# Tuning a nanobody against a DUF1858 domain-containing protein

The starting design is a nanobody that rests all three CDR loops on a largely helical surface of its target, a DUF1858 domain-containing protein from Actinomycetota. Every structure and outcome here is a model prediction, and experiments could tell a different story.

Target sequence: MSGAAPGKAAPGEGGRPRVRGSTTIAELLRRHPDGSARRLLAAIGVPCAYCGGAPREPITQAARRHGRDPGAFLRVFQALDEGWPADELIAAAQRKTDKKR

Starting nanobody: QVQLQESGGGLVQAGESLRLSCAASGGTEFIYTMGWFRQAPGKEREFVASINANTGRTYAMDFVKGRFTISRDNSKNTLYLQMNSLKPEDTAVYYCAARILVSSTDTAESYSYWGQGTQVTVSS

Structure prediction before any mutation:
């Protein structure tokens, strides 16, 4: 399945493009108009990610800005396409990455 | 930040029912799990039941299973505990609790926010 890059998949066709590290917070919010992406941002403890002036910020950059593992952010938002993510994925996205240096 | 206020406790006869309420305010959109604990005199605080605020999935301890039902009204940020077929052994102070972080256990230490408690007394 192709990435979330614009123009690769037509709306309403089978299988939408998978969330990528380059997918922006604004794209996640639009992807989930039922509010589940906003709820997931709150659940992983990054409530300001959707309140800031960075709606074009990729999810991997948002993870780094909040001291989190970018891979964990990617996995938890990829899982959201199929329903509310498992608790272990959310817990991984909540964990701060400390002791890097 | 999150503030919790319990209500609905009181004195009832064995076999009767009570419904406890817990109003949540302040940062309630970040609540991941809410739960009920109880503490009888001279005993440690014990977990009763919890609900995942995102999925609505519930878990209750075996000693109350089938008698107590936890539920949450997301639109009012209110947690409930419906307590049926009450026994004198259910006499305790009941506490509402909330956490914003995921935990695999429902120990008191996994909950960050607490109400002041409401007394339930069940006479025989």
């Amino acid at each position: 399945m192709s990435g979330a890059a614009p123009g690769k998949a037509a709306p309403g066709e089978g299988g939408r493009p998978r969330v990528r590290g380059s997918t922006t917070i604004a794209e996640l919010l639009r992807r989930h108009p039922d509010g589940s992406a906003r709820r997931l941002l709150a659940a992983i403890g990054v409530p300001c990610a959707y309140c800031g002036g960075a709606p074009r910020e990729p999810i991997t950059q948002a993870a780094r800005r909040h001291g989190r593992d970018p891979g964990a952010f990617l996995r938890v938002f990829q899982a959201l396409d199929e329903g509310w993510p498992a608790d272990e994925l959310i817990a991984a996205a909540q964990r701060k990455t400390d002791k890097k240096r | 930040q999150v503030q919790l206020q319990e209500s609905g406790g009181g004195l009832v006869q064995a076999g009767e029912s009570l419904r406890l309420s817990c109003a949540a305010s302040g940062g309630t959109e970040f609540i991941y799990t809410m739960g009920w604990f109880r503490q009888a005199p001279g005993k440690e605080r014990e977990f009763v039941a919890s609900i995942n605020a995102n999925t609505g999935r519930t878990y209750a301890m075996d000693f109350v299973k089938g008698r107590f039902t936890i539920s949450r009204d997301n639109s009012k940020n209110t947690l409930y505990l419906q307590m049926n077929s009450l026994k004198p052994e259910d006499t305790a102070v009941y506490y509402c609790a909330a956490r914003i972080l995921v935990s695999s256990t429902d120990t008191a230490e996994s909950y960050s926010y607490w109400g002041q408690g409401t007394q339930v007394t069940v006479s025989s």

Numbering runs sequentially along each chain, without an antibody scheme. In CDR1, the backbone of E29 hydrogen-bonds to target R39, F30 lies against target A42 and P47, and Y32 meets target A43, D87 and I90, with a hydrogen bond to D87. In CDR2, N54 hydrogen-bonds to target R39 and joins T55 against target W84. CDR3 residues I100, L101 and V102 gather around target Q94, with V102 also reaching target D87, I90 and A91.

Each round makes replacements in the incumbent, the best design so far, and is judged against it.

## Round 1: V to W at position 102

Replacing V with W at position 102 in CDR3 is predicted to boost binding. The indole keeps valine's packing on target D87, I90 and A91 and adds a hydrogen bond to D87. The backbone retains its bond to target Q94 and gains one to the backbone of target A43. A broad ring with an NH donor plausibly suits this mix of nonpolar surface and carboxylate.

The neighbors adjust too. Binder Y32 gives up its bond to target D87, binder R57 forms a salt bridge there, and binder F30 shifts from target P47 toward R38. W102 is carried forward.

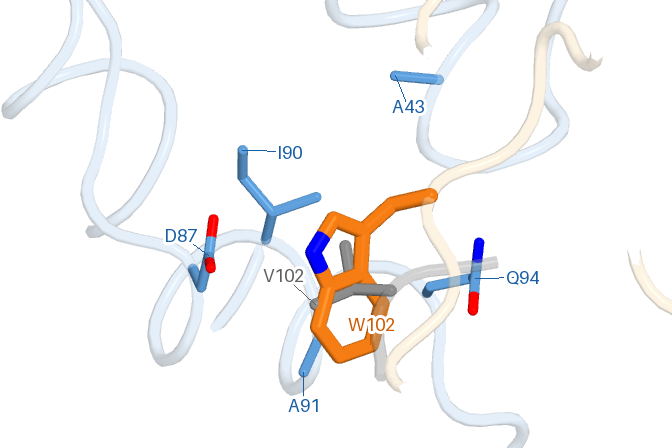
V to W at position 102 beside target A43, D87, I90, A91 and Q94, with the old side chain gray, the new one orange and target residues blue. Dashes in these pictures mark polar contacts in a single prediction; only those that persist from model to model count as bonds in the text.

## Round 2: F to Y at position 30, I to V at position 100

With F to Y at position 30 and I to V at position 100, predicted affinity is much lower. Y30 keeps the phenylalanine's contacts with target R38, R39 and A42 and adds target Y50, while the shorter V100 only grazes the A42 that isoleucine leaned on. Binder W102 loses its backbone bond to target A43 and its packing on I90. That loosening may be the cost, though it cannot be pinned on either replacement.

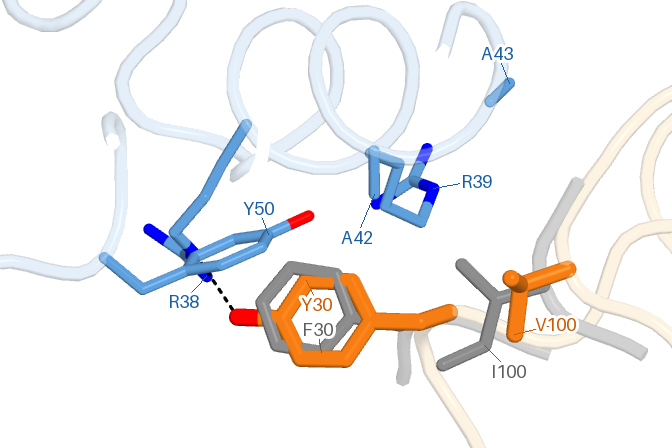
F to Y at position 30 and I to V at position 100, with target R38, R39, A42, A43 and Y50.

## Round 3: T to I at position 55, L to F at position 101

Pairing T to I at position 55 with L to F at position 101 is predicted to destabilize the complex severely. In the incumbent, T55 brushes target W84, and L101 skims target A42 through G45 and Q94. Both replacements add nonpolar bulk, but the variant cannot be placed reliably, so there are no new contacts to interpret.

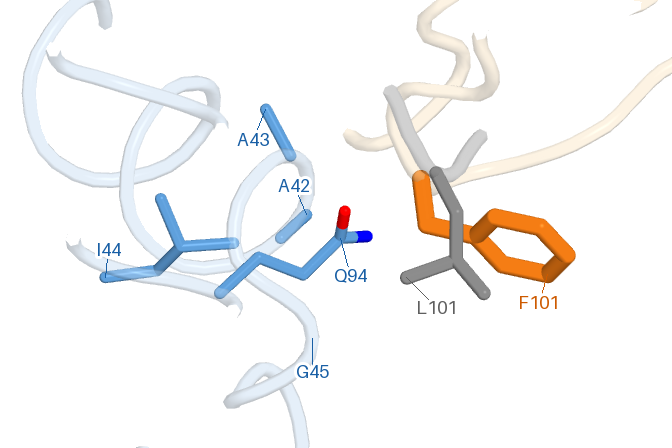
L to F at position 101, with target A42, A43, I44, G45 and Q94.

## Round 4: R to L at position 57, L to R at position 101

The variant with R to L at position 57 and L to R at position 101 is predicted to bind far worse. Leucine cannot maintain the CDR2 salt bridge to target D87, and arginine brings a charge to a mostly nonpolar stretch of the target. Either could matter, but no dependable binding geometry emerges.

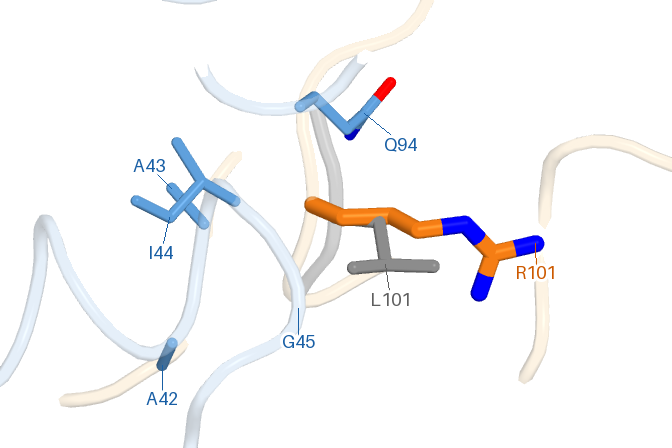
L to R at position 101, overlaid on the earlier pose, with target A42, A43, I44, G45 and Q94.

## Round 5: F to Y at position 30, N to W at position 54

F to Y at position 30 together with N to W at position 54 is far inferior by the score. The small amide of N54 hydrogen-bonds to target R39 while fitting against W84, a dual role that a bulky indole might struggle to fill. The variant's placement is uncertain, however, and the effect of Y30 cannot be separated out.

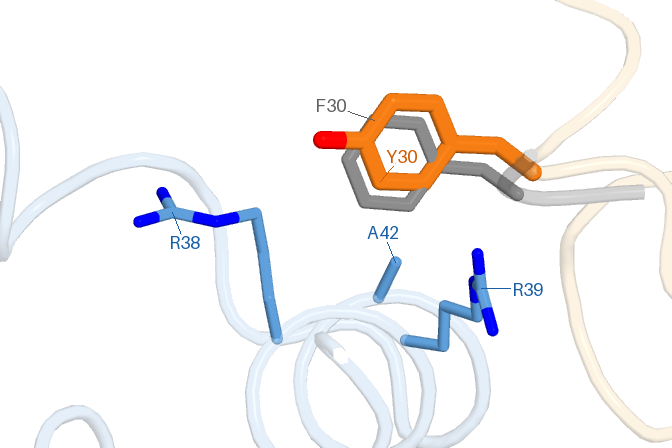
F to Y at position 30, with target R38, R39 and A42.

## Round 6: F to L at position 30, I to P at position 100

Changing F to L at position 30 and I to P at position 100 is predicted to diminish binding sharply. Leucine removes the flat ring lying on target R38, R39 and A42, while proline constrains the CDR3 backbone beside target A42. Both are plausible liabilities, but there is no trustworthy pose to check them against.

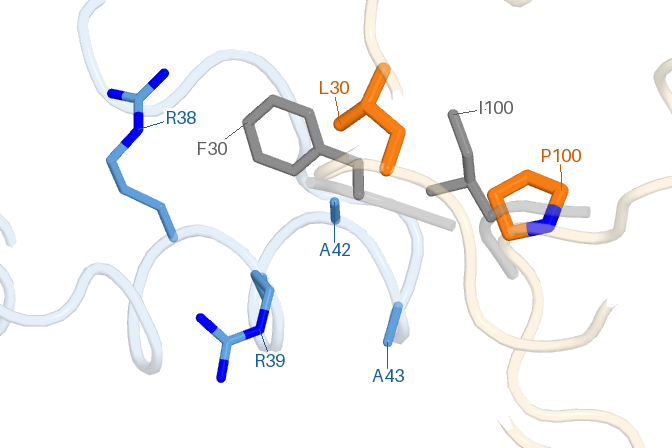
F to L at position 30 and I to P at position 100, overlaid on the earlier pose, with target R38, R39, A42 and A43.

## Round 7: T to S at position 55

On its own, T to S at position 55 gives a much lower predicted affinity. Serine keeps the hydroxyl and drops only a methyl group, yet the complex no longer models convincingly. The light touch of T55 on target W84 does not explain so large an effect; threonine may help shape CDR2.

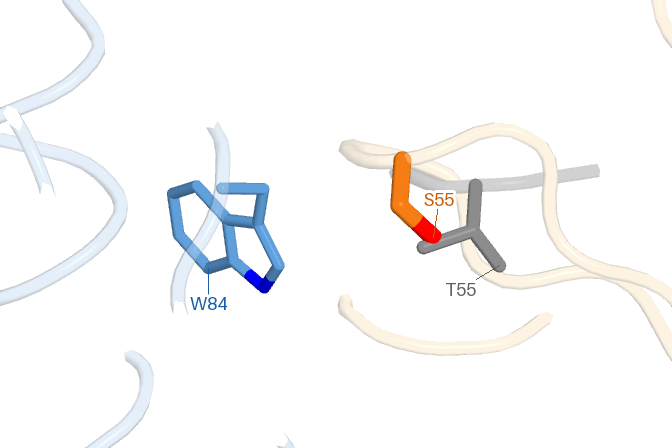
T to S at position 55, with target W84.

## Round 8: F to Y at position 30, Y to R at position 32

Combining F to Y at position 30 with Y to R at position 32 is predicted to destabilize the complex greatly. Binder Y32 had rested on target A43, W84 and I90, with a hydrogen bond to W84. The nanobody now docks differently: R32 forms a salt bridge with target D34 and hydrogen bonds to target H32 and S36, while Y30 moves onto target P33. These attractive polar contacts apparently do not make up for leaving the original arrangement.

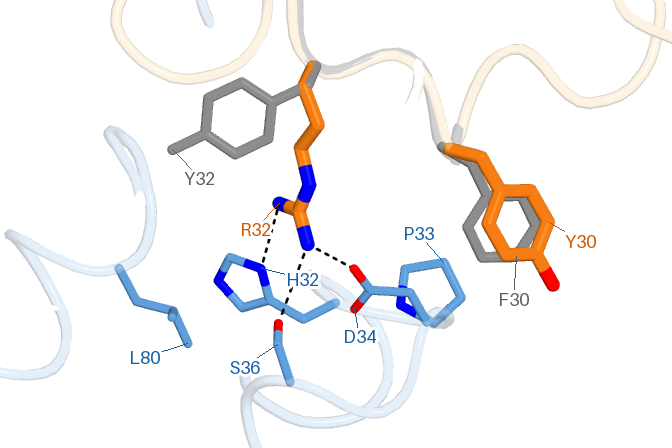
Y to R at position 32 and F to Y at position 30, with the old binder overlaid on the new pose, beside target H32, P33, D34, S36 and L80.

## Round 9: F to Y at position 30, Y to I at position 32

F to Y at position 30 with Y to I at position 32 is predicted to stabilize the complex. I32 gives up the tyrosine's hydrogen bond to target W84 and its contact with I90, settling against target R39, A43 and W84. Y30 covers target R38 and A42. Binder E29 regains its backbone bond to target R39, and binder W102 now packs against target A43.

A compact hydrophobe at position 32 may let CDR1 and the tryptophan seat together more comfortably, although the two replacements are not tested apart. Both are carried forward.

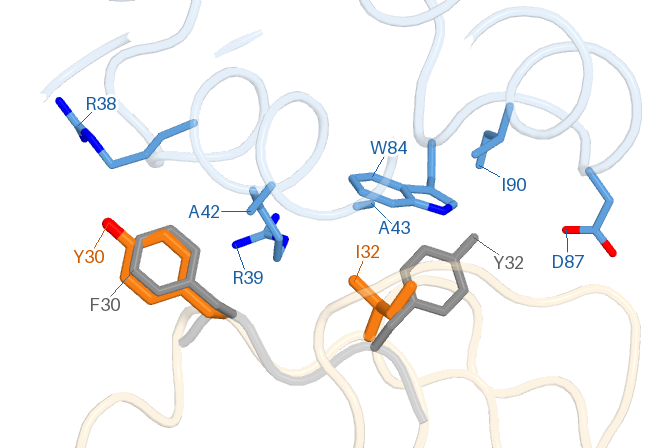
Y to I at position 32 and F to Y at position 30, with target R38, R39, A42, A43, W84, D87 and I90.

## Round 10: Y to K at position 30

Y to K at position 30 is predicted to bind far worse. The ring on target R38 and A42 gives way to a flexible, positive side chain, and no reliable pose remains. Lost packing and repulsion from target R38 and R39 are both reasonable explanations.

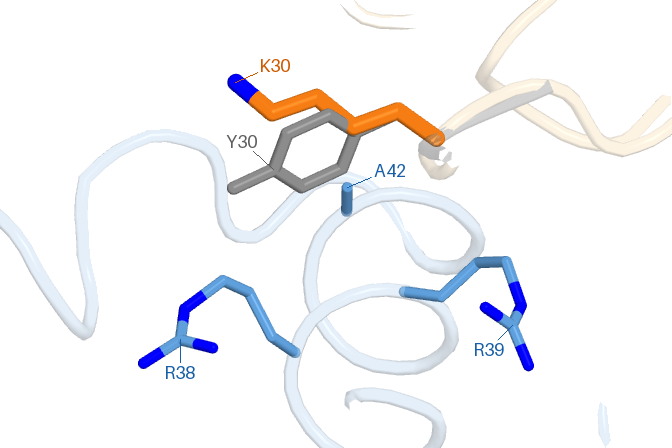
Y to K at position 30, overlaid on the earlier pose, with target R38, R39 and A42.

## Round 11: Y to F at position 30, I to W at position 32

With Y to F at position 30 and I to W at position 32, the design is greatly inferior by the score. Position 30 stays aromatic, but an indole may be too large for the space isoleucine occupies between target R39, A43 and W84. Crowding is only an inference, as the docking is unresolved.

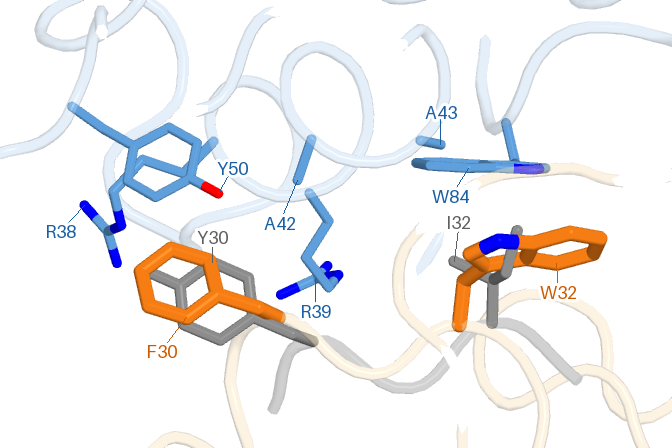
I to W at position 32 and Y to F at position 30, with target R38, R39, A42, A43, Y50 and W84.

## Round 12: Y to F at position 30, N to K at position 54

Y to F at position 30 plus N to K at position 54 is predicted to diminish binding substantially. The first removes just a hydroxyl, while the second puts a positive charge where asparagine hydrogen-bonds to target R39. Repulsion is a natural suspect, though the model offers no firm placement to confirm it.

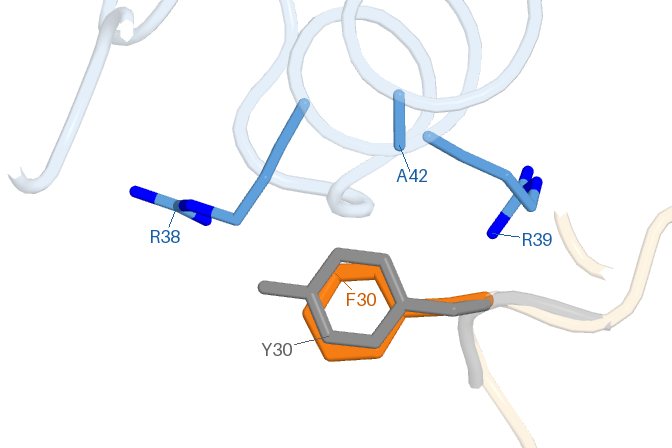
Y to F at position 30, overlaid on the earlier pose, with target R38, R39 and A42.

## Round 13: Y to E at position 30, L to M at position 101

Predicted affinity is far lower with Y to E at position 30 and L to M at position 101. Glutamate could in principle pair with target R38, but it sacrifices the ring over A42, while methionine alters a marginal contact near target G45. The pose is unreliable, and charge complementarity shows no sign of replacing aromatic packing.

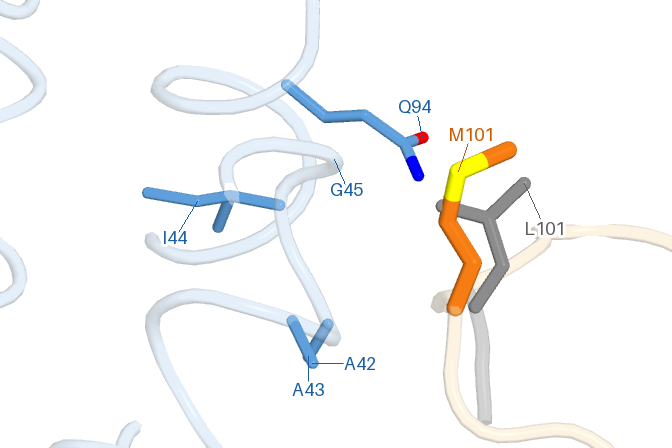
L to M at position 101, with target A42, A43, I44, G45 and Q94.

## Round 14: Y to F at position 30, I to T at position 100

Y to F at position 30 with I to T at position 100 is predicted to bind better. F30 lies on target R38 and A42 just as tyrosine did, and T100, like isoleucine, only grazes target A42 and A43. The contacts do not explain the gain. Threonine keeps the β-branch and adds polarity, which might suit a lightly buried position, but neither replacement can take sole credit. Both enter the incumbent.

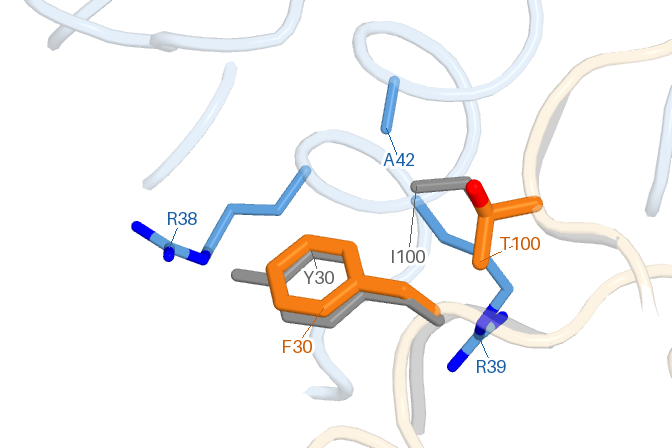
Y to F at position 30 and I to T at position 100, with target R38, R39 and A42.

## Round 15: L to Y at position 101, W to F at position 102

L to Y at position 101 and W to F at position 102 leave predicted binding essentially unchanged. Y101 makes fuller contact with target G45 and Q94 than leucine did. F102 preserves the backbone bonds to target A43 and Q94 and the packing on A43, D87, I90 and A91, and also leans on Q94, but loses the hydrogen bond to D87. Extra packing may offset that loss. The incumbent stays.

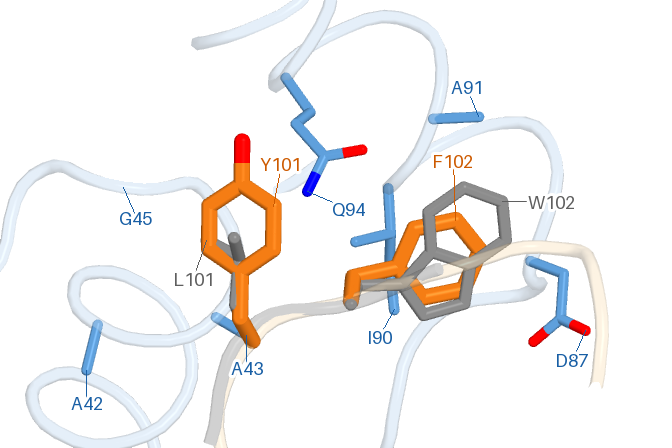
W to F at position 102 and L to Y at position 101, with target A42, A43, G45, D87, I90, A91 and Q94.

## Round 16: T to R at position 100, W to V at position 102

T to R at position 100 with W to V at position 102 is predicted to destabilize the complex markedly. Arginine introduces a long, charged chain beside target A42 and A43, and valine removes the ring spanning target A43, D87, I90 and A91. No credible pose results, which is consistent with round 1, although the arginine may contribute too.

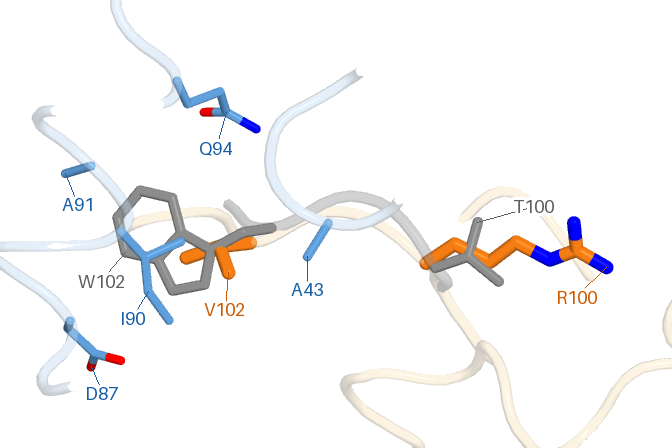
W to V at position 102 and T to R at position 100, overlaid on the earlier pose, with target A43, D87, I90, A91 and Q94.

## The final design

The best design comes from round 14 and is predicted to bind far better than the start, with a confidently modelled interface. It carries Y to I at position 32, I to T at position 100 and V to W at position 102; position 30 is back to its original F.

Final nanobody: QVQLQESGGGLVQAGESLRLSCAASGGTEFIITMGWFRQAPGKEREFVASINANTGRTYAMDFVKGRFTISRDNSKNTLYLQMNSLKPEDTAVYYCAARTLWSSTDTAESYSYWGQGTQVTVSS

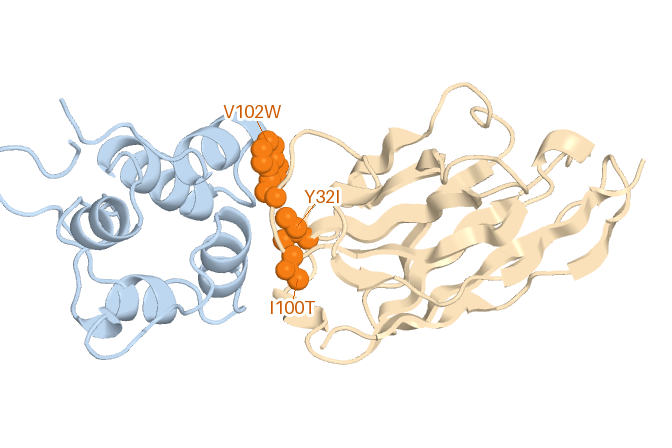
The final complex, with the target pale blue, the binder pale orange and side chains that differ from the start as orange spheres.

## What this target wants from a binder

The predictions favor an aromatic anchor at binder position 102, spanning target A43, D87, I90 and A91, with backbone bonds to A43 and Q94. Tryptophan has the clearest support, and phenylalanine does about as well when paired with Y101. A second ring, F or Y at binder position 30, should cover target R38 and A42. The best designs also place a compact hydrophobe, I32, against target R39, A43 and W84.

In CDR2, the predictions favor keeping N54, which links target R39 and W84, and T55, where even serine is costly. The binder's E29 backbone provides further support at target R39, while position 100 makes little contact and accommodates threonine.

Lysine at binder position 30 is best avoided. On the weaker evidence of paired replacements, so are other nonaromatic residues there, R or W at 32, K or W at 54, P or R at 100, and the loss of R57. Overall, the modelled interface prefers well-fitted nonpolar packing, held by a few hydrogen bonds, to added charge.